# A nanobody interface on a HIT domain protein

The starting design is a nanobody (VHH) modelled against a HIT domain-containing protein from Thermoplasmatales, with all three of its binding loops (CDRs) touching the target.

Target sequence: MYDETCVFCREIANKGNAAFVYGNSNILAFMDNAPIEEGHVLVIPRNHYENIYDVDKDIYLELQLAVKRIAIAIRETLKTDGLNIGQNNGRVANQMVMHYHVHIIPRYYRKKINWERETARIDDLEIIATRIRAGIKEVEL

Starting nanobody: QLQLVESGGGLVQAGGSMRLSCAASRNTQYYNMGWHRQAPGKQRELVAKILIGVADYADSVKGRFTISRDNTKNTVYLQMNSLKVEDTAVYYCAARLGRSSDPYWGQGTQVTVSS

This is the structural model for those sequences.
């Protein structure tokens, strides 16, 4: 399922315009390019599902396992003190891209969340993605 | 810097088969890898691409061409079956990583299909 009006379908799933940390034919995970915190990752189904109500059960389950694997890798490689893992379902809940996605946001003692989200440099995102990818290979579930 | 080297081109009769290879200088697992072609007097066109296990094809080659990759050899292949004279072109391998603005290109390999 592909929706050409969806930025995740066009730019991520079709063009590969992302710094990927994990992927297969069902699930893609990549660095948020306007991160709340360094190492902010988005995890999406490759096919277009609008929200948690639309996603197929088997894809949903696979996605949640990927989230767990990536979260463990982020903790170990970035030495996080905690993680926020969350999702927004519906515009009233601040879903801005209508393609189901889960956020993984690193947290550190003595750091405030920067709500003034700025576009990150592409080179910086690829460096962090490379570290996370290496960490993912070491995770056993 | 990523380097791409195509091989496997040459002369083939219509109806025949040919496999092109694109060897990369390093791992391309997360690259959007593609084959393009340019016939004399025509614009370069996308033939096939593969991104993280999912392939897409131009309508003109669907069912005849297959793109694949072997990440252990850093190589992408284009298997071309049921070749037609109109498939005659220089075939280029391309790779794009992340949000990089420009793809990396190989130097190309000539495919000539004779009737």

Residues are numbered sequentially along each chain, not by an antibody scheme. All structures and changes in binding described here are computed predictions rather than laboratory observations.

In CDR1, Y30 lies against target F20, Y22 and R133, while N32 hydrogen-bonds to the backbone of target K15. In CDR2, K49 hydrogen-bonds to target N14, and L51, I52 and V54 form a nonpolar group spanning target G16, F20, G23 to S25, L28 and R46. From CDR3, L97 meets target E126, and R99 meets target N17 and I122.

Each variant is built on and compared with the incumbent, the best design so far.

## CDR2 beside target F20

How does I52L, an exchange between isomers, affect predicted binding?

Result: It ranks about the same, and the starting design remains the incumbent. Leucine keeps isoleucine's contacts with target F20, G23 and L28 and the backbone hydrogen bond to target R46. It loses target N24, and binder L51 loses target G16, apparently at little cost.

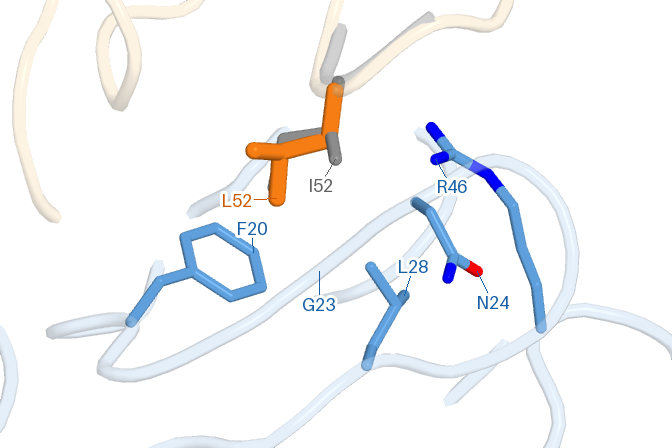
I52L, with the old side chain in gray, the new one in orange, and target F20, G23, N24, L28 and R46 in blue. Dashes in these pictures mark polar contacts in a single prediction; some don't hold up in repeat predictions, and the text doesn't count them.

## CDR3 near target E126

What happens when G98E puts an acidic side chain into CDR3?

Result: The mutation is predicted to impair binding severely. G98 only grazes target G16 to A19 and E126, and with glutamate the nanobody cannot be placed reliably. Crowding or repulsion from E126 could be responsible.

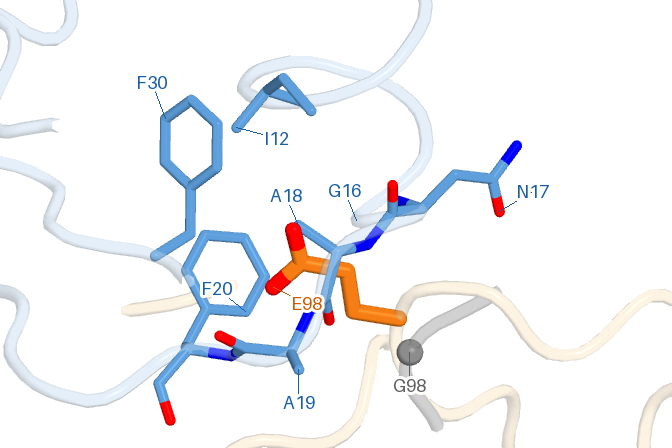
G98E laid onto the incumbent's pose, with target residues including G16, N17, A18, A19 and F20.

How does an uncharged aromatic, G98Y, fare at the same position?

Result: This variant ranks worse, though by less than G98E. Glycine's light contact again gives way to an uncertain pose. Charge therefore cannot explain both results, and the loop may need glycine's small size or backbone freedom.

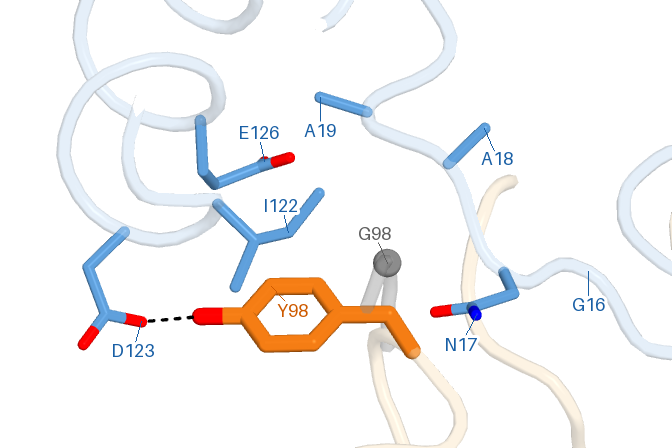
G98Y beside target G16 to A19, I122, D123 and E126.

What does the smaller, polar side chain of L97T do next door?

Result: It is expected to enhance affinity, and T97 is carried forward. Leucine rests against target E126, whereas threonine has no persistent target partner, so new contacts do not explain the gain. One possibility is that a bulky nonpolar group is a poor neighbor for a carboxylate that prefers to stay hydrated.

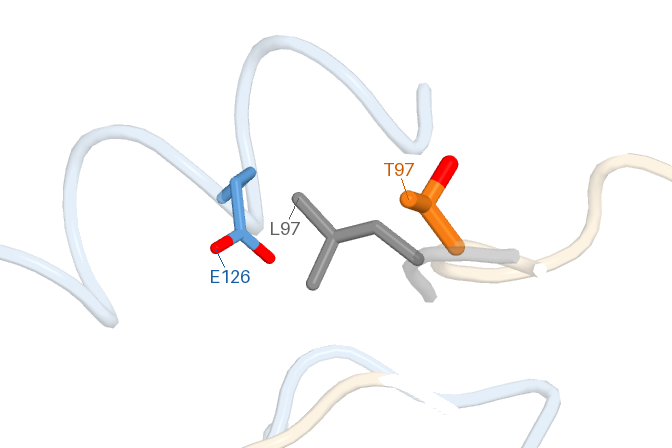
L97T with target E126.

## CDR2 and CDR1 along the target's loops and strands

What follows from K49P at the start of CDR2?

Result: The modelled interface deteriorates sharply. Lysine hydrogen-bonds to both the backbone and side chain of target N14, while the proline variant has no dependable pose. Proline cannot donate these bonds, and its ring may also distort the nanobody's backbone.

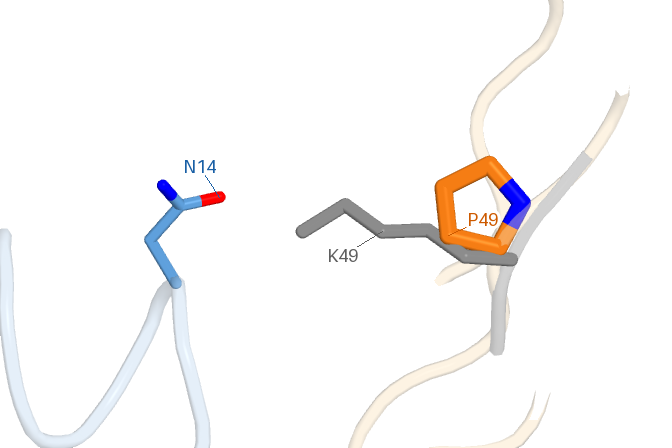
K49P laid onto the incumbent's pose, next to target N14.

Does removing a hydroxyl with Y30F change anything?

Result: Predicted affinity is essentially unchanged, and the incumbent keeps Y30. Both rings lie against target F20, V21, Y22 and R133, which suggests that the hydroxyl contributes little.

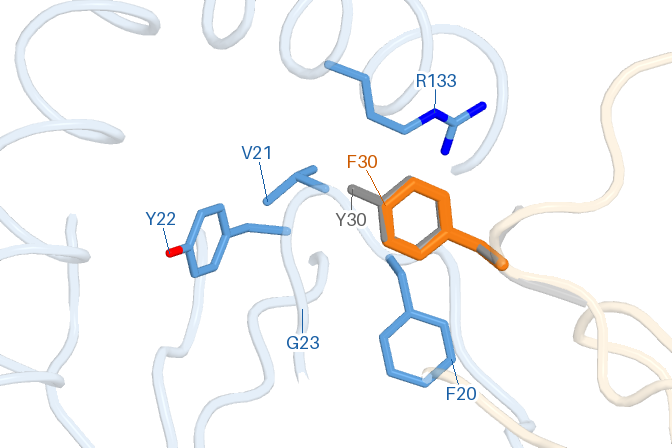
Y30F among target F20, V21, Y22, G23 and R133.

How does the complex respond to the amide of L51Q?

Result: The mutation is predicted to destabilize the complex greatly. Leucine touches target G16 while its backbone hydrogen-bonds to target R46, and no convincing arrangement emerges with glutamine. An amide here may have to shed water without finding hydrogen-bond partners in return.

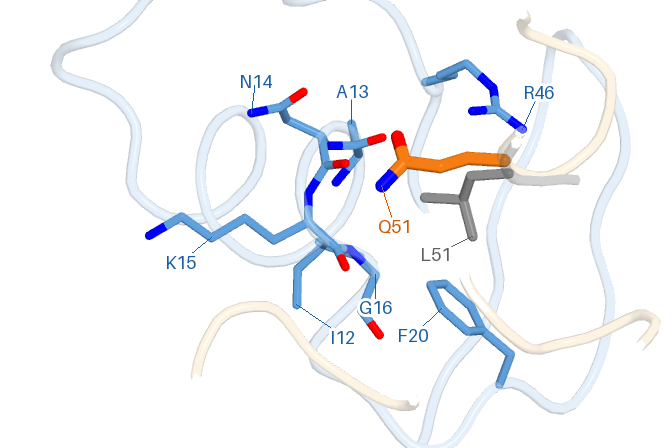
L51Q laid onto the incumbent's pose, with target I12 to G16, F20 and R46.

What is the effect of enlarging a CDR2 side chain with V54Y?

Result: The variant ranks far worse. Valine sits against target S25 and R46, but with tyrosine the binding geometry becomes uncertain. The ring is plausibly too large for this spot.

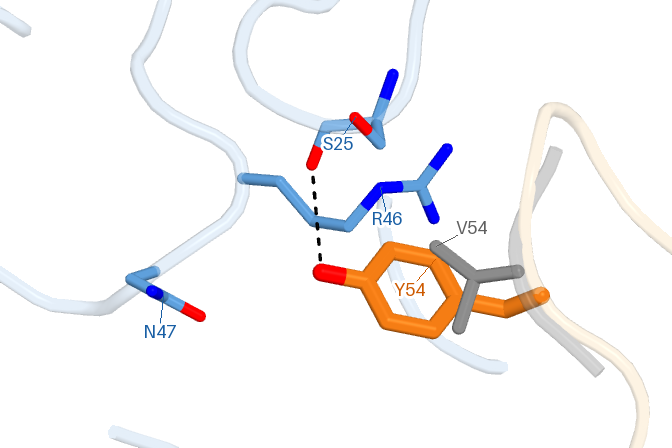
V54Y near target S25, R46 and N47.

What about a positive charge, introduced by I52K?

Result: It is expected to reduce affinity substantially. Isoleucine covers target F20, G23, N24 and L28, and the lysine variant yields no trustworthy placement. A charge probably suits this partly nonpolar patch poorly, especially with the positive target R46 nearby.

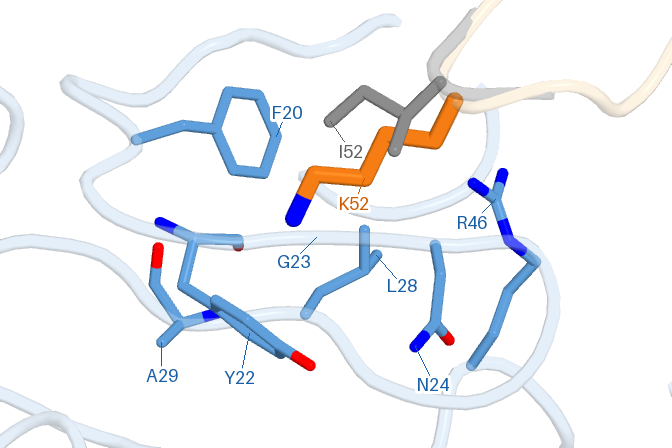
I52K laid onto the incumbent's pose, with target residues including F20, G23, L28 and R46.

Does moving a side-chain branch with L51I matter?

Result: The modelled interface deteriorates. Leucine's contact with target G16 and backbone bond to target R46 give way to a poorly defined pose. Since isoleucine is also nonpolar, position 51 seems to depend on shape as well as hydrophobicity.

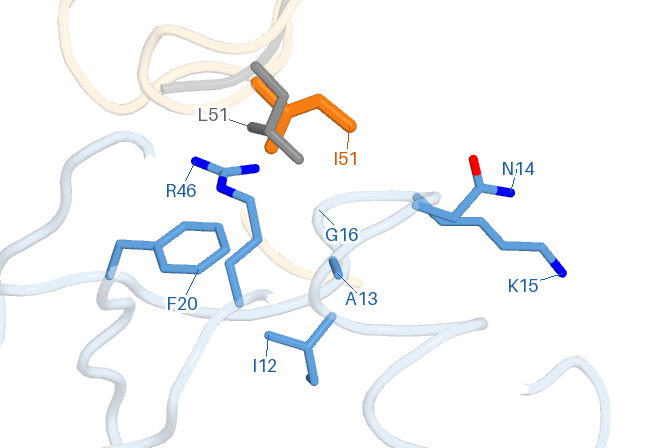
L51I beside target I12 to G16, F20 and R46.

How does an aromatic ring, I52F, compare with isoleucine?

Result: It is predicted to improve binding greatly, and F52 joins T97 in the incumbent. Phenylalanine retains target F20, G23, N24 and L28 and adds target Y22, although the backbone bond from position 52 to target R46 disappears. A broad, uncharged ring may cover this patch more fully than isoleucine or leucine.

The surroundings adjust too. Binder N32 gains packing against target K15, binder K49 does so against target N14, and binder L51 trades target G16 for F20. Binder Y30 loses its contact with target Y22.

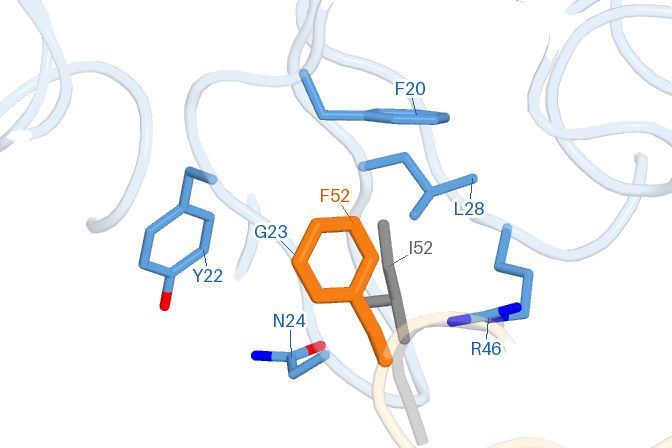
I52F with target F20, Y22, G23, N24, L28 and R46.

## Contacts across the three CDRs

What comes of R96K, which keeps a positive charge in CDR3?

Result: The variant ranks worse than the incumbent. Arginine lies against target K15, whereas lysine hydrogen-bonds to target N17, and binder T97 gains a hydrogen bond to target E126. These bonds apparently do not make up for the packing of arginine's longer, flat-ended side chain.

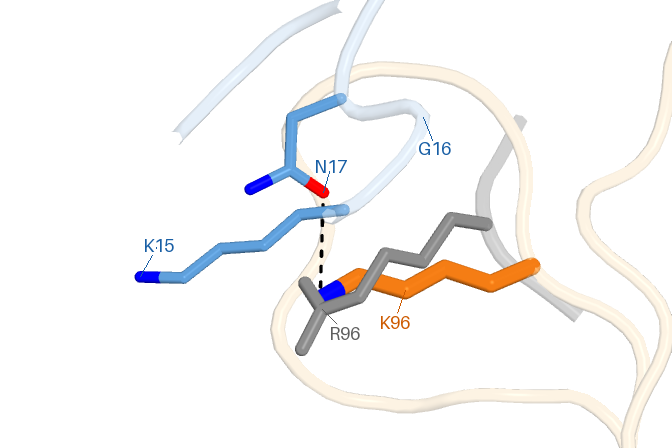
R96K near target K15, G16 and N17.

How does L51Q behave now that its neighbor is F52?

Result: Once more it is predicted to impair binding severely. Leucine now rests on target F20 and keeps its backbone bond to target R46, while glutamine leaves the pose unresolved. The same outcome in both backgrounds supports a preference for a nonpolar side chain here.

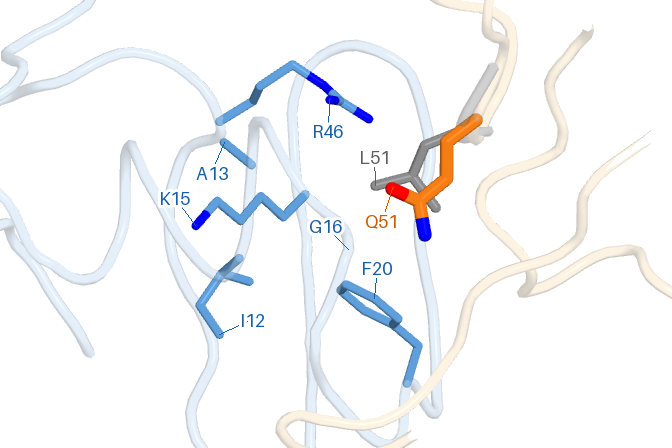
L51Q with target I12, A13, K15, G16, F20 and R46.

What happens when Y30V replaces the CDR1 ring with a small branched group?

Result: This is expected to reduce affinity by a wide margin. Tyrosine reaches target F20, V21 and R133, but valine holds no lasting contact. In the altered model, binder Q29 meets target R133, and binder Y31 touches target A19 and hydrogen-bonds to the backbone of target F20. Together with the neutral Y30F, this points to the ring as the useful feature.

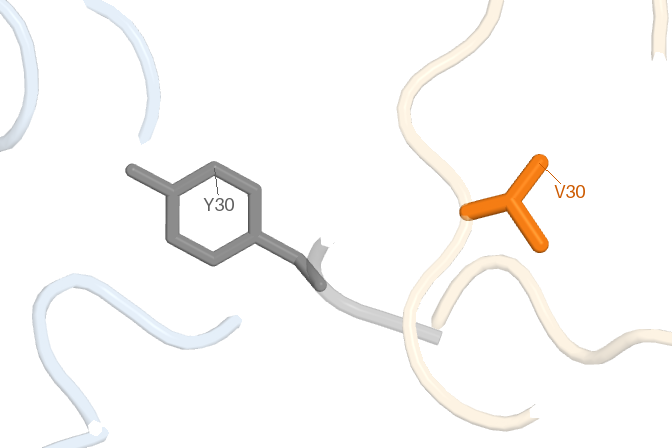
Y30V, with the old binder laid onto the new pose and no target residue close enough to draw.

How does one extra carbon, from V54I, affect the ranking?

Result: The variant ranks worse, so V54 stays. Both side chains touch target S25 and R46, and binder T97 gains a hydrogen bond to target E126, so the contacts do not explain the decline. Considered alongside V54Y, it suggests limited room.

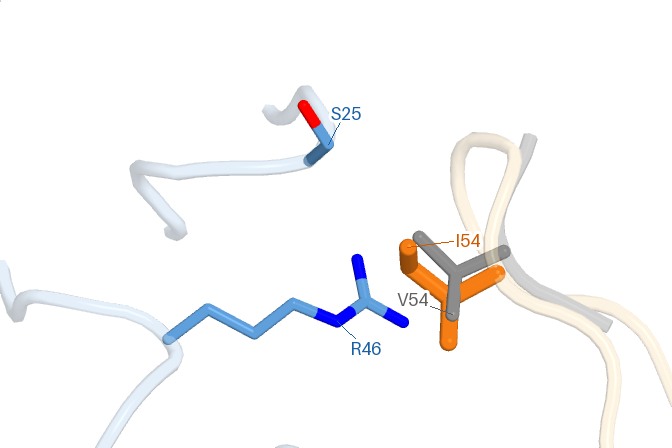
V54I beside target S25 and R46.

## The whole interface

The best design overall is L97T/I52F. It ranks far better than the start, and its interface is predicted with moderate confidence.

Final nanobody: QLQLVESGGGLVQAGGSMRLSCAASRNTQYYNMGWHRQAPGKQRELVAKILFGVADYADSVKGRFTISRDNTKNTVYLQMNSLKVEDTAVYYCAARTGRSSDPYWGQGTQVTVSS

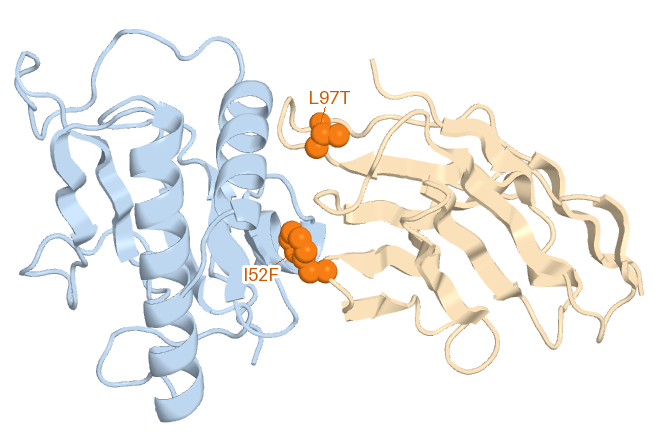
The whole final complex, with the target in pale blue, the nanobody in pale orange and the L97T/I52F side chains as orange spheres.

The predictions favor a binder that covers the surface around target F20 with aromatic rings at binder positions 30 and 52 and leucine at 51. Tyrosine and phenylalanine serve about equally at 30, while phenylalanine leads the residues tried at 52. Compact valine at 54 is preferred against target S25 and R46.

Polar residues surround this group. Binder N32 and K49 hydrogen-bond to the target's N14–K15 segment, binder R96 lies against target K15, and binder Y31 hydrogen-bonds to target E126, although no variant tests positions 31 or 32. In CDR3, the models prefer threonine to leucine at 97 and retain glycine at 98.

The predictions argue against bulky side chains at 98, enlargement at 54, lysine at 52 or 96, glutamine or isoleucine at 51, proline at 49, and loss of the ring at 30.